A nanobody against a thioredoxin-like fold protein

The target is a thioredoxin-like fold domain-containing protein from Gammaproteobacteria, possibly one domain of a longer chain.

Target sequence: MKKITVYGSGCAACHKLKKLVENLIKENNVTAEVQYSDNFAEMAKLGILSVPAIAIDGQVKSSGSIPKRDEILKWLI

Starting nanobody: QVQLVESGGGLVQAGDSLTLSCAASGRTISTYILGWFRQHPGKEREFVASINPSGGRTYYADSVKGRFTISRDDVKNMVYLQMNSLKPEDTAVYYCAAVYLRRLGDFSYFEYYWGQGTQVTVSS

Computed backbone of the complex, before any changes:
């Protein structure tokens, strides 16, 4: 079971990324836990300098953009 | 541009308490994420505590949870770190940080502003 964290500041792109991840999980029957976090301490420790960002199992996959659907799916499978 | 000045550092014994203060000037800090970082001799600066604007959600490094408390006073333009049950491993230079969340279109960047640091030394 993968743990997915979308890091954000309440921005529109941040919510868009969270929604995209949720939809991909449902559409592909992926077993994953998705959370949204504004935890600055965690972002600082992970080296996240811009939001939105996405981490999977504690590894940052993207920051400062919304990845393409195919990219996200590769990280989930 | 915000300027930060720390105070309250010093030499204390293990088990003691100490309060660090950080005075901000140049800008009001109400929209900034405020934090404390520390740097042990020969090591990189590490996160200690942060407090978000509005609502004031706080976060702590595992090594200080339950012992340290961050707070902010946006009227006085101050940020504080209450340090209880101090240990020798808490010995470090402590830096106040203000983090501005700059918007660029749909995403945001963190801009960091730093104080000069204040030494805290905890003897065993």
């Amino acid at each position: 079971m993968k743990k997915i964290t979308v890091y954000g500041s309440g921005c529109a792109a941040c919510h868009k990324l969270k929604k995209l991840v949720e939809n991909l999980i449902k559409e592909n029957n992926v077993t994953a836990e998705v959370q949204y976090s504004d935890n600055f301490a965690e972002m600082a420790k992970l080296g996240i300098l811009s939001v939105p960002a996405i981490a999977i199992d504690g590894q940052v996959k993207s920051s400062g953009s919304i990845p393409k659907r195919d990219e996200i799916l590769k990280w989930l499978i | 541009q915000v300027q930060l000045v720390e105070s309250g550092g010093g030499l204390v014994q293990a088990g003691d308490s100490l309060t660090l203060s950080c005075a901000a000037s140049g800008r009001t800090i109400s929209t900034y994420i405020l934090g404390w970082f520390r740097q042990h001799p020969g090591k990189e600066r590490e996160f200690v505590a942060s407090i978000n604007p509005s609502g004031g959600r706080t976060y702590y490094a595992d090594s200080v949870k339950g012992r340290f408390t961050i707070s902010r006073d946006d009227v006085k333009n101050m940020v504080y770190l209450q340090m209880n049950s101090l240990k020798p491993e808490d010995t470090a230079v402590y830096y106040c940080a203000a983090v501005y969340l700059r918007r660029l279109g749909d995403f945001s960047y963190f801009e960091y502003y730093w104080g000069q640091g204040t030494q805290v030394t905890v003897s065993s």

Positions run sequentially along each chain, not by an antibody numbering scheme. All structures and binding outcomes here are computed, not measured.

The starting binder surrounds the target's helical F40 with I33 from CDR1 and V99, F110 and Y112 from CDR3. CDR3 also lies along the target's loops, where binder S108 and F110 form backbone hydrogen bonds with target V51 and L49. CDR2 makes polar contacts with target D38, and framework F47 rests on target A41. Each trial mutates the current lead, initially this design.

Trial 1. With L to A at position 101 and F to N at position 110, the binder's predicted hold on the target loosens. These CDR3 residues had packed against the target, L101 on S9 and F110 on F40, M43, L49 and V51. The variant has no reliable pose. Lost nonpolar surface is a plausible cause, but the two mutations' effects cannot be separated.

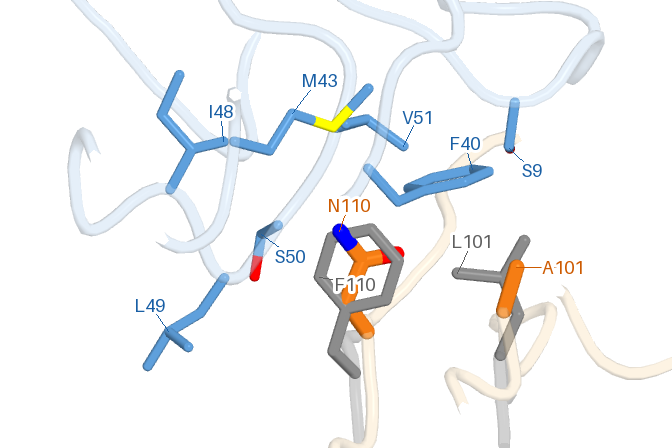
Mutations at 101 and 110 near target S9, F40, M43 and L49, with old side chains gray, new ones orange and target residues blue. Each close-up shows one of several predicted models, with close polar atoms joined by dashes; some don't hold up in repeat predictions, and the text doesn't count them.

Trial 2. The form with F to K at position 110 alone is predicted to grip the target far less tightly. It cannot be placed with confidence. Lysine probably suits the site poorly because it brings a charge to the hydrophobic patch that the ring covered.

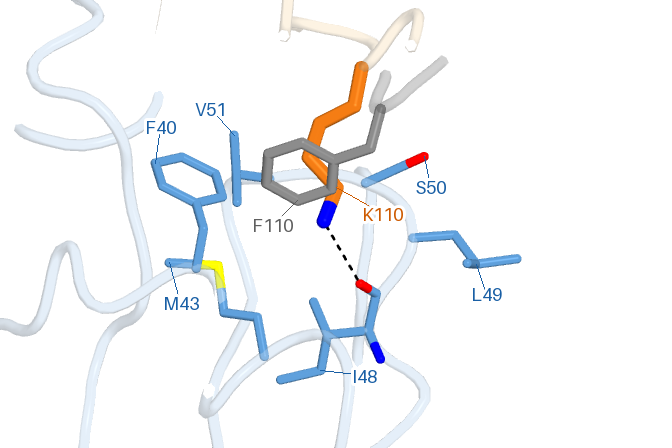
F to K at 110, with target F40, M43, L49 and V51.

Trial 3. In the variant with D to E at position 106, the modelled hold is essentially unchanged. Both acids only graze target C11 and A13 from CDR3, so the extra methylene seems to add nothing. The starting design remains the current lead.

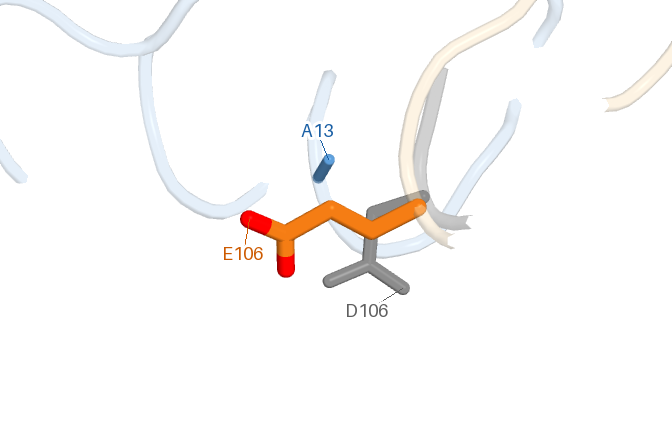
D to E at 106, beside target A13.

Trial 4. If F to W at position 110 is tested, it is expected to come out far ahead of the current lead. Tryptophan keeps the packing on target F40, M43 and L49 and the backbone bond to L49, though it gives up V51. In the framework, binder F37 now meets target A44, and binder F47 gains A44 and K45. The larger ring may fill the patch better and seat the helix against the framework. This mutation is carried forward.

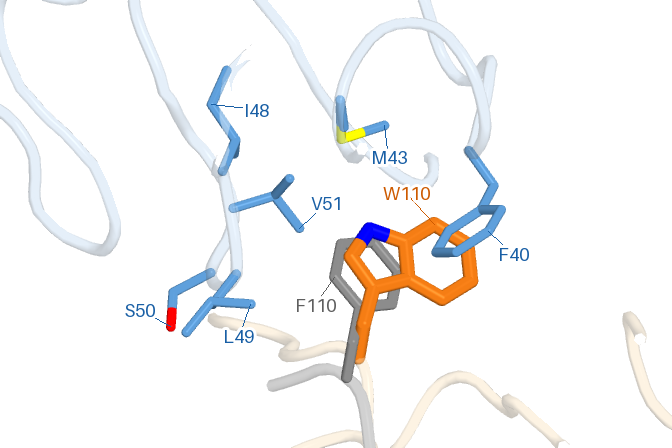
F to W at 110, with target F40, M43, L49 and V51.

Trial 5. With D to P at position 106, the computed hold tightens. In the current lead, D106 packs on target A12 and forms a backbone hydrogen bond with A13. Proline loses the packing but keeps the bond, so added contact does not explain the gain. Its ring may steady the loop in a suitable shape. The proline is retained.

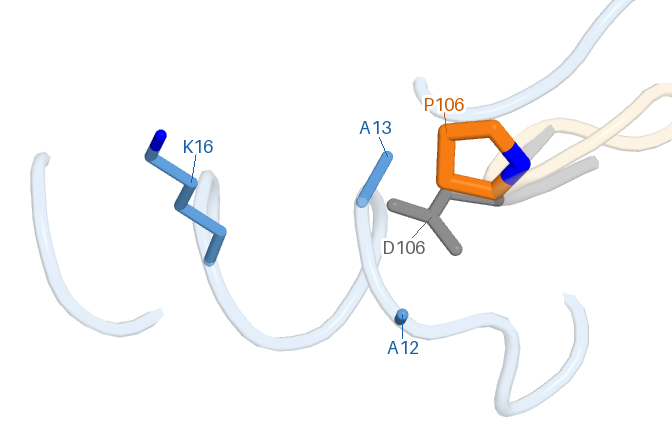
D to P at 106, near target A12, A13 and K16.

Trial 6. The form with N to Y at position 52 is predicted to grip about as tightly. This CDR2 asparagine bonded to target D38 at the start but has no persistent contact in the current lead. Tyrosine packs on target F40 and hydrogen bonds to its backbone, yet these new contacts bring no evident benefit. N52 stays.

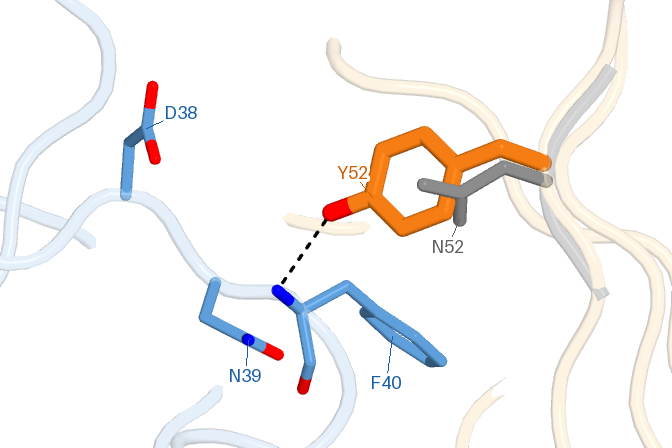
N to Y at 52, near target D38, N39 and F40.

Trial 7. In the variant with L to I at position 101, the predicted hold is much weaker. Leucine packed on target S9, whereas its isomer yields no dependable pose. Isoleucine branches next to the backbone and may distort CDR3, although this contact alone hardly explains so large a loss.

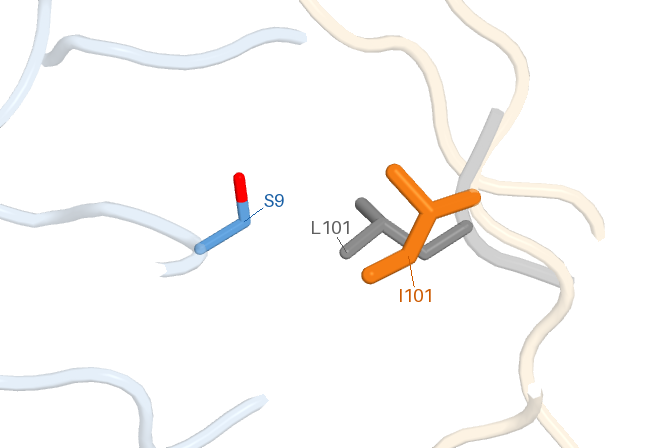
L to I at 101, beside target S9.

Trial 8. If I to L at position 33 is tested, it is expected to fall far behind the current lead. Isoleucine packs on target F40, and with leucine the complex becomes uncertain. The two are alike in size and hydrophobicity, which suggests a problem of shape.

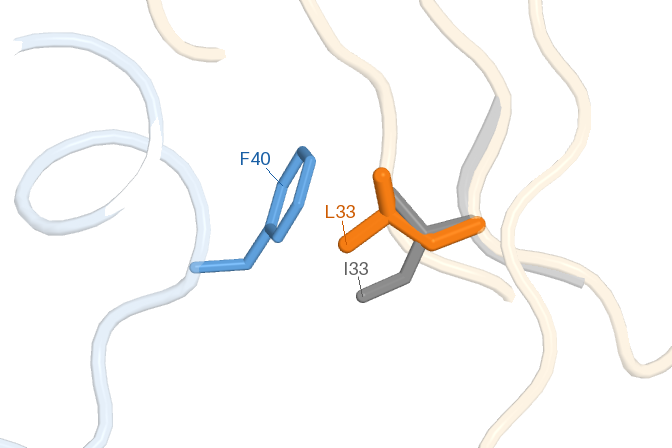
I to L at 33 beside target F40, with the variant overlaid on the earlier pose.

Trial 9. With Y to P at position 112, the modelled hold loosens sharply. The tyrosine lay against target F40, and no convincing pose emerges without it. Proline removes both an aromatic ring and a backbone NH, so either the packing or the shape of CDR3 could suffer.

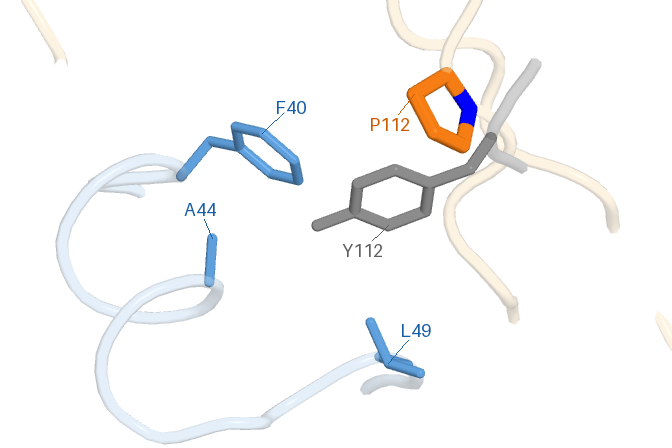
Y to P at 112, near target F40, A44 and L49.

Trial 10. The form with F to Y at position 107 is predicted to grip far less tightly. In the current lead, this CDR3 phenylalanine sits among target A13, P52, G64 and S65. Tyrosine loses A13, and neighbouring binder P106 loses its backbone bond to that residue. The site seems to have little room for the added hydroxyl.

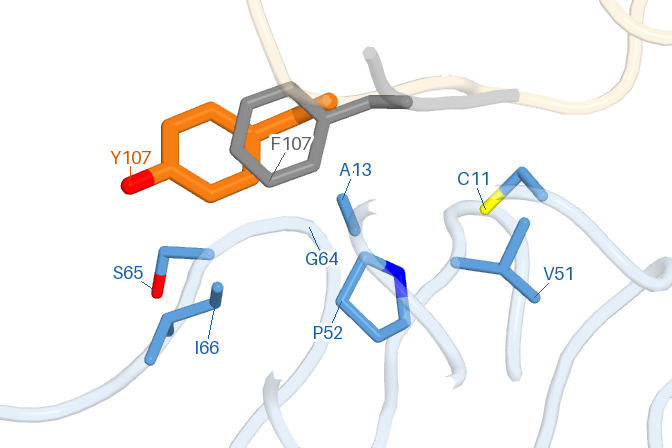
F to Y at 107, among target A13, P52, G64 and S65.

Trial 11. In the variant with F to I at position 107, the computed hold is much weaker. No trustworthy pose replaces the ring's contacts. Isoleucine is hydrophobic too, but probably cannot reproduce the reach and flat face of phenylalanine.

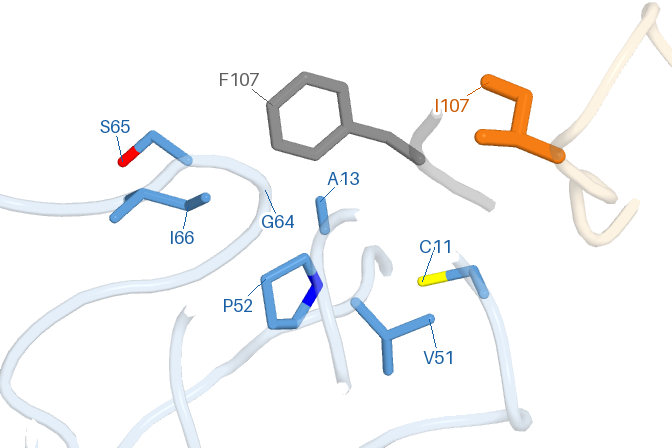
F to I at 107 near target A13, P52 and G64, with the variant overlaid on the earlier pose.

Trial 12. If F to L at position 107 is tested, it is expected to trail the current lead by a wide margin. Leucine reaches target P52 and G64 but not A13 or S65, and binder P106 again loses its bond to A13. Together, these substitutions suggest that phenylalanine's particular fit also holds the adjacent backbone in place.

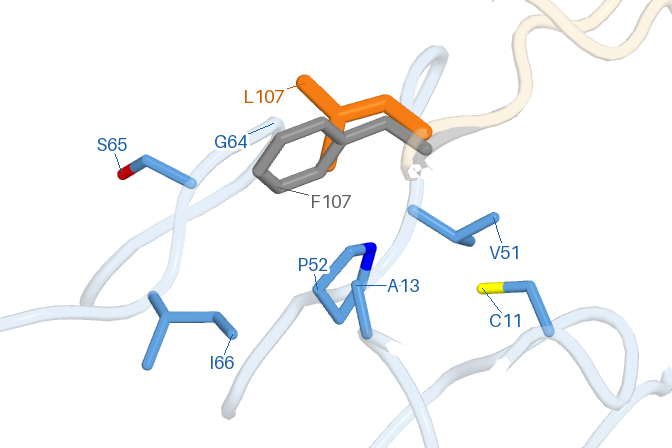
F to L at 107, among target A13, P52, G64 and S65.

Trial 13. With Y to K at position 100 and S to A at position 108, the predicted hold tightens. Neither residue at 100 touches the target consistently, and alanine preserves serine's backbone bond to target V51. Binder P106 gains a backbone bond to target A12, hinting that CDR3 settles more closely. Neither mutation can be credited alone, and both enter the current lead.

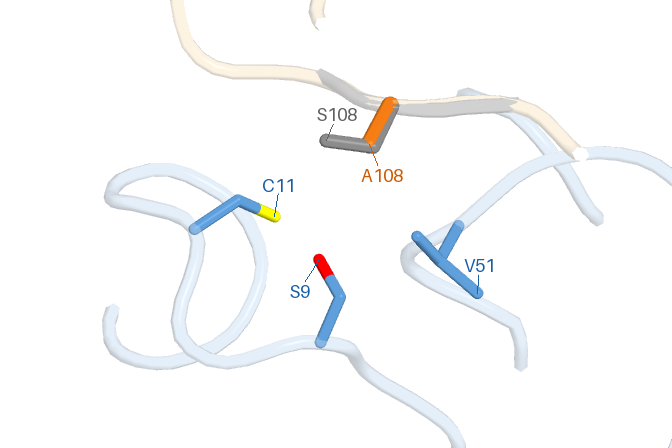
S to A at 108, near target S9, C11 and V51.

Trial 14. The form with A to V at position 108 is predicted to grip far less tightly. Alanine's backbone bonded to target V51, but the valine variant has no well-defined placement. Since serine and alanine both fit, the branched side chain probably crowds this close approach of the two backbones.

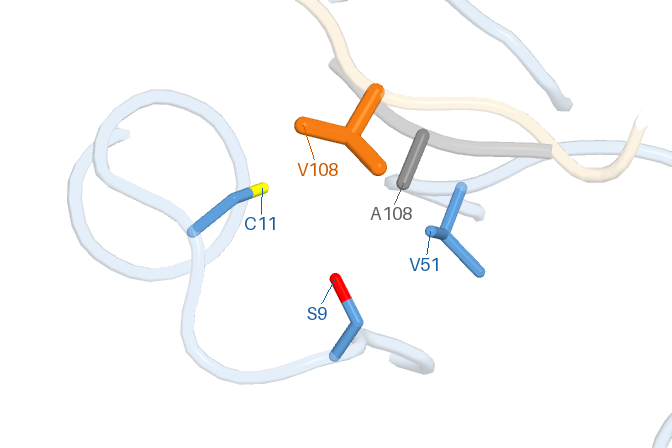
A to V at 108, near target S9, C11 and V51.

Trial 15. In the variant with I to F at position 33, the modelled hold is about the same. Phenylalanine packs on target F40 just as isoleucine does. A larger residue is therefore tolerated where leucine was not, a difference the contacts do not explain. I33 is kept.

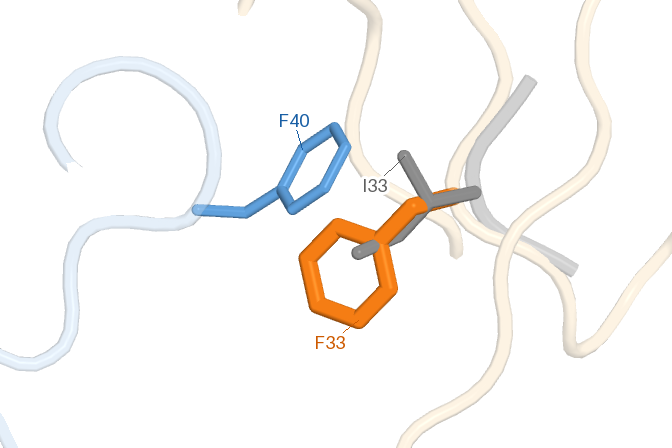
I to F at 33, beside target F40.

Trial 16. If S to R at binder position 50 is tested, it is expected to finish far behind the current lead. This small CDR2 residue packs on target F40, and arginine leaves the pose unresolved. A long, charged side chain likely intrudes on the space around the target's ring.

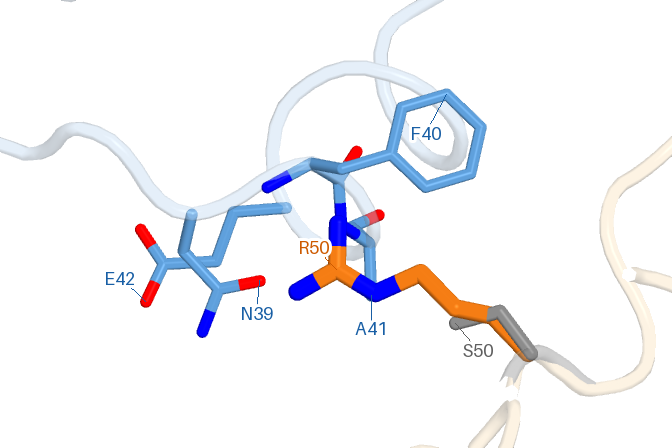
S to R at binder 50 near target N39, F40, A41 and E42, with the variant overlaid on the earlier pose.

Trial 17. With Y to T at position 59, the computed hold is essentially unchanged. Tyrosine in CDR2 packs on target N39 and A41, while threonine reaches only A41. The N39 contact thus appears dispensable, but with nothing gained, Y59 stays.

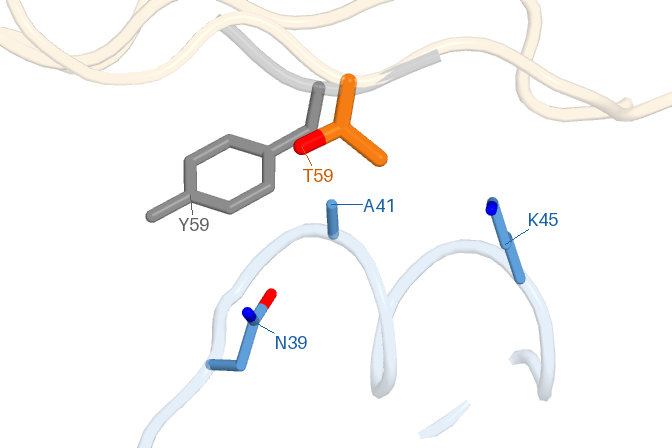
Y to T at 59, near target N39, A41 and K45.

The best design is the lead from trial 13, carrying K100, P106, A108 and W110. It has a confidently modelled interface and is predicted to bind far better than the starting nanobody.

Final sequence: QVQLVESGGGLVQAGDSLTLSCAASGRTISTYILGWFRQHPGKEREFVASINPSGGRTYYADSVKGRFTISRDDVKNMVYLQMNSLKPEDTAVYYCAAVKLRRLGPFAYWEYYWGQGTQVTVSS

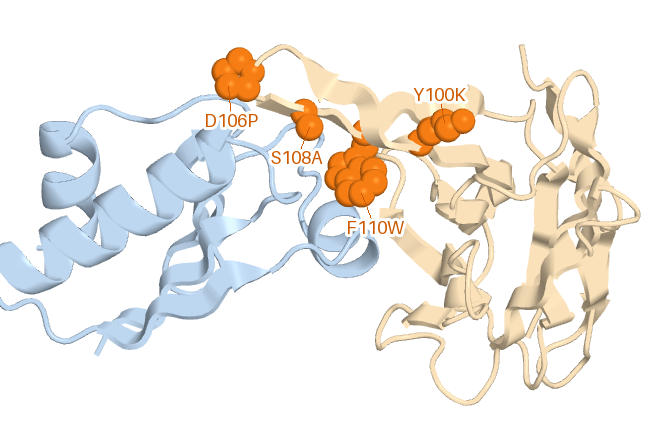
The final complex, with the target pale blue, the binder pale orange and the mutated side chains as orange spheres.

The predictions favor a largely nonpolar enclosure around target F40, formed by binder positions 33, 50, 99, 110 and 112. Tryptophan at 110 does best among the residues tried, also covering target M43 and L49. Position 33 accepts isoleucine or phenylalanine, while serine suits 50 and tyrosine suits 112. Framework F37 and F47 support the same target helix.

They also favor a CDR3 whose backbone bonds to target A12, A13, V51 and L49, with proline at 106, phenylalanine at 107, a small residue at 108 and leucine at 101. Lysine at 100 is supported only in combination with alanine at 108. Positions 52 and 59 appear more forgiving.

The predictions argue against lysine at 110, arginine at 50, proline at 112 and valine at 108. They also warn against seemingly conservative swaps at 33, 101 and 107, where this target appears to need a particular shape as well as a hydrophobic side chain.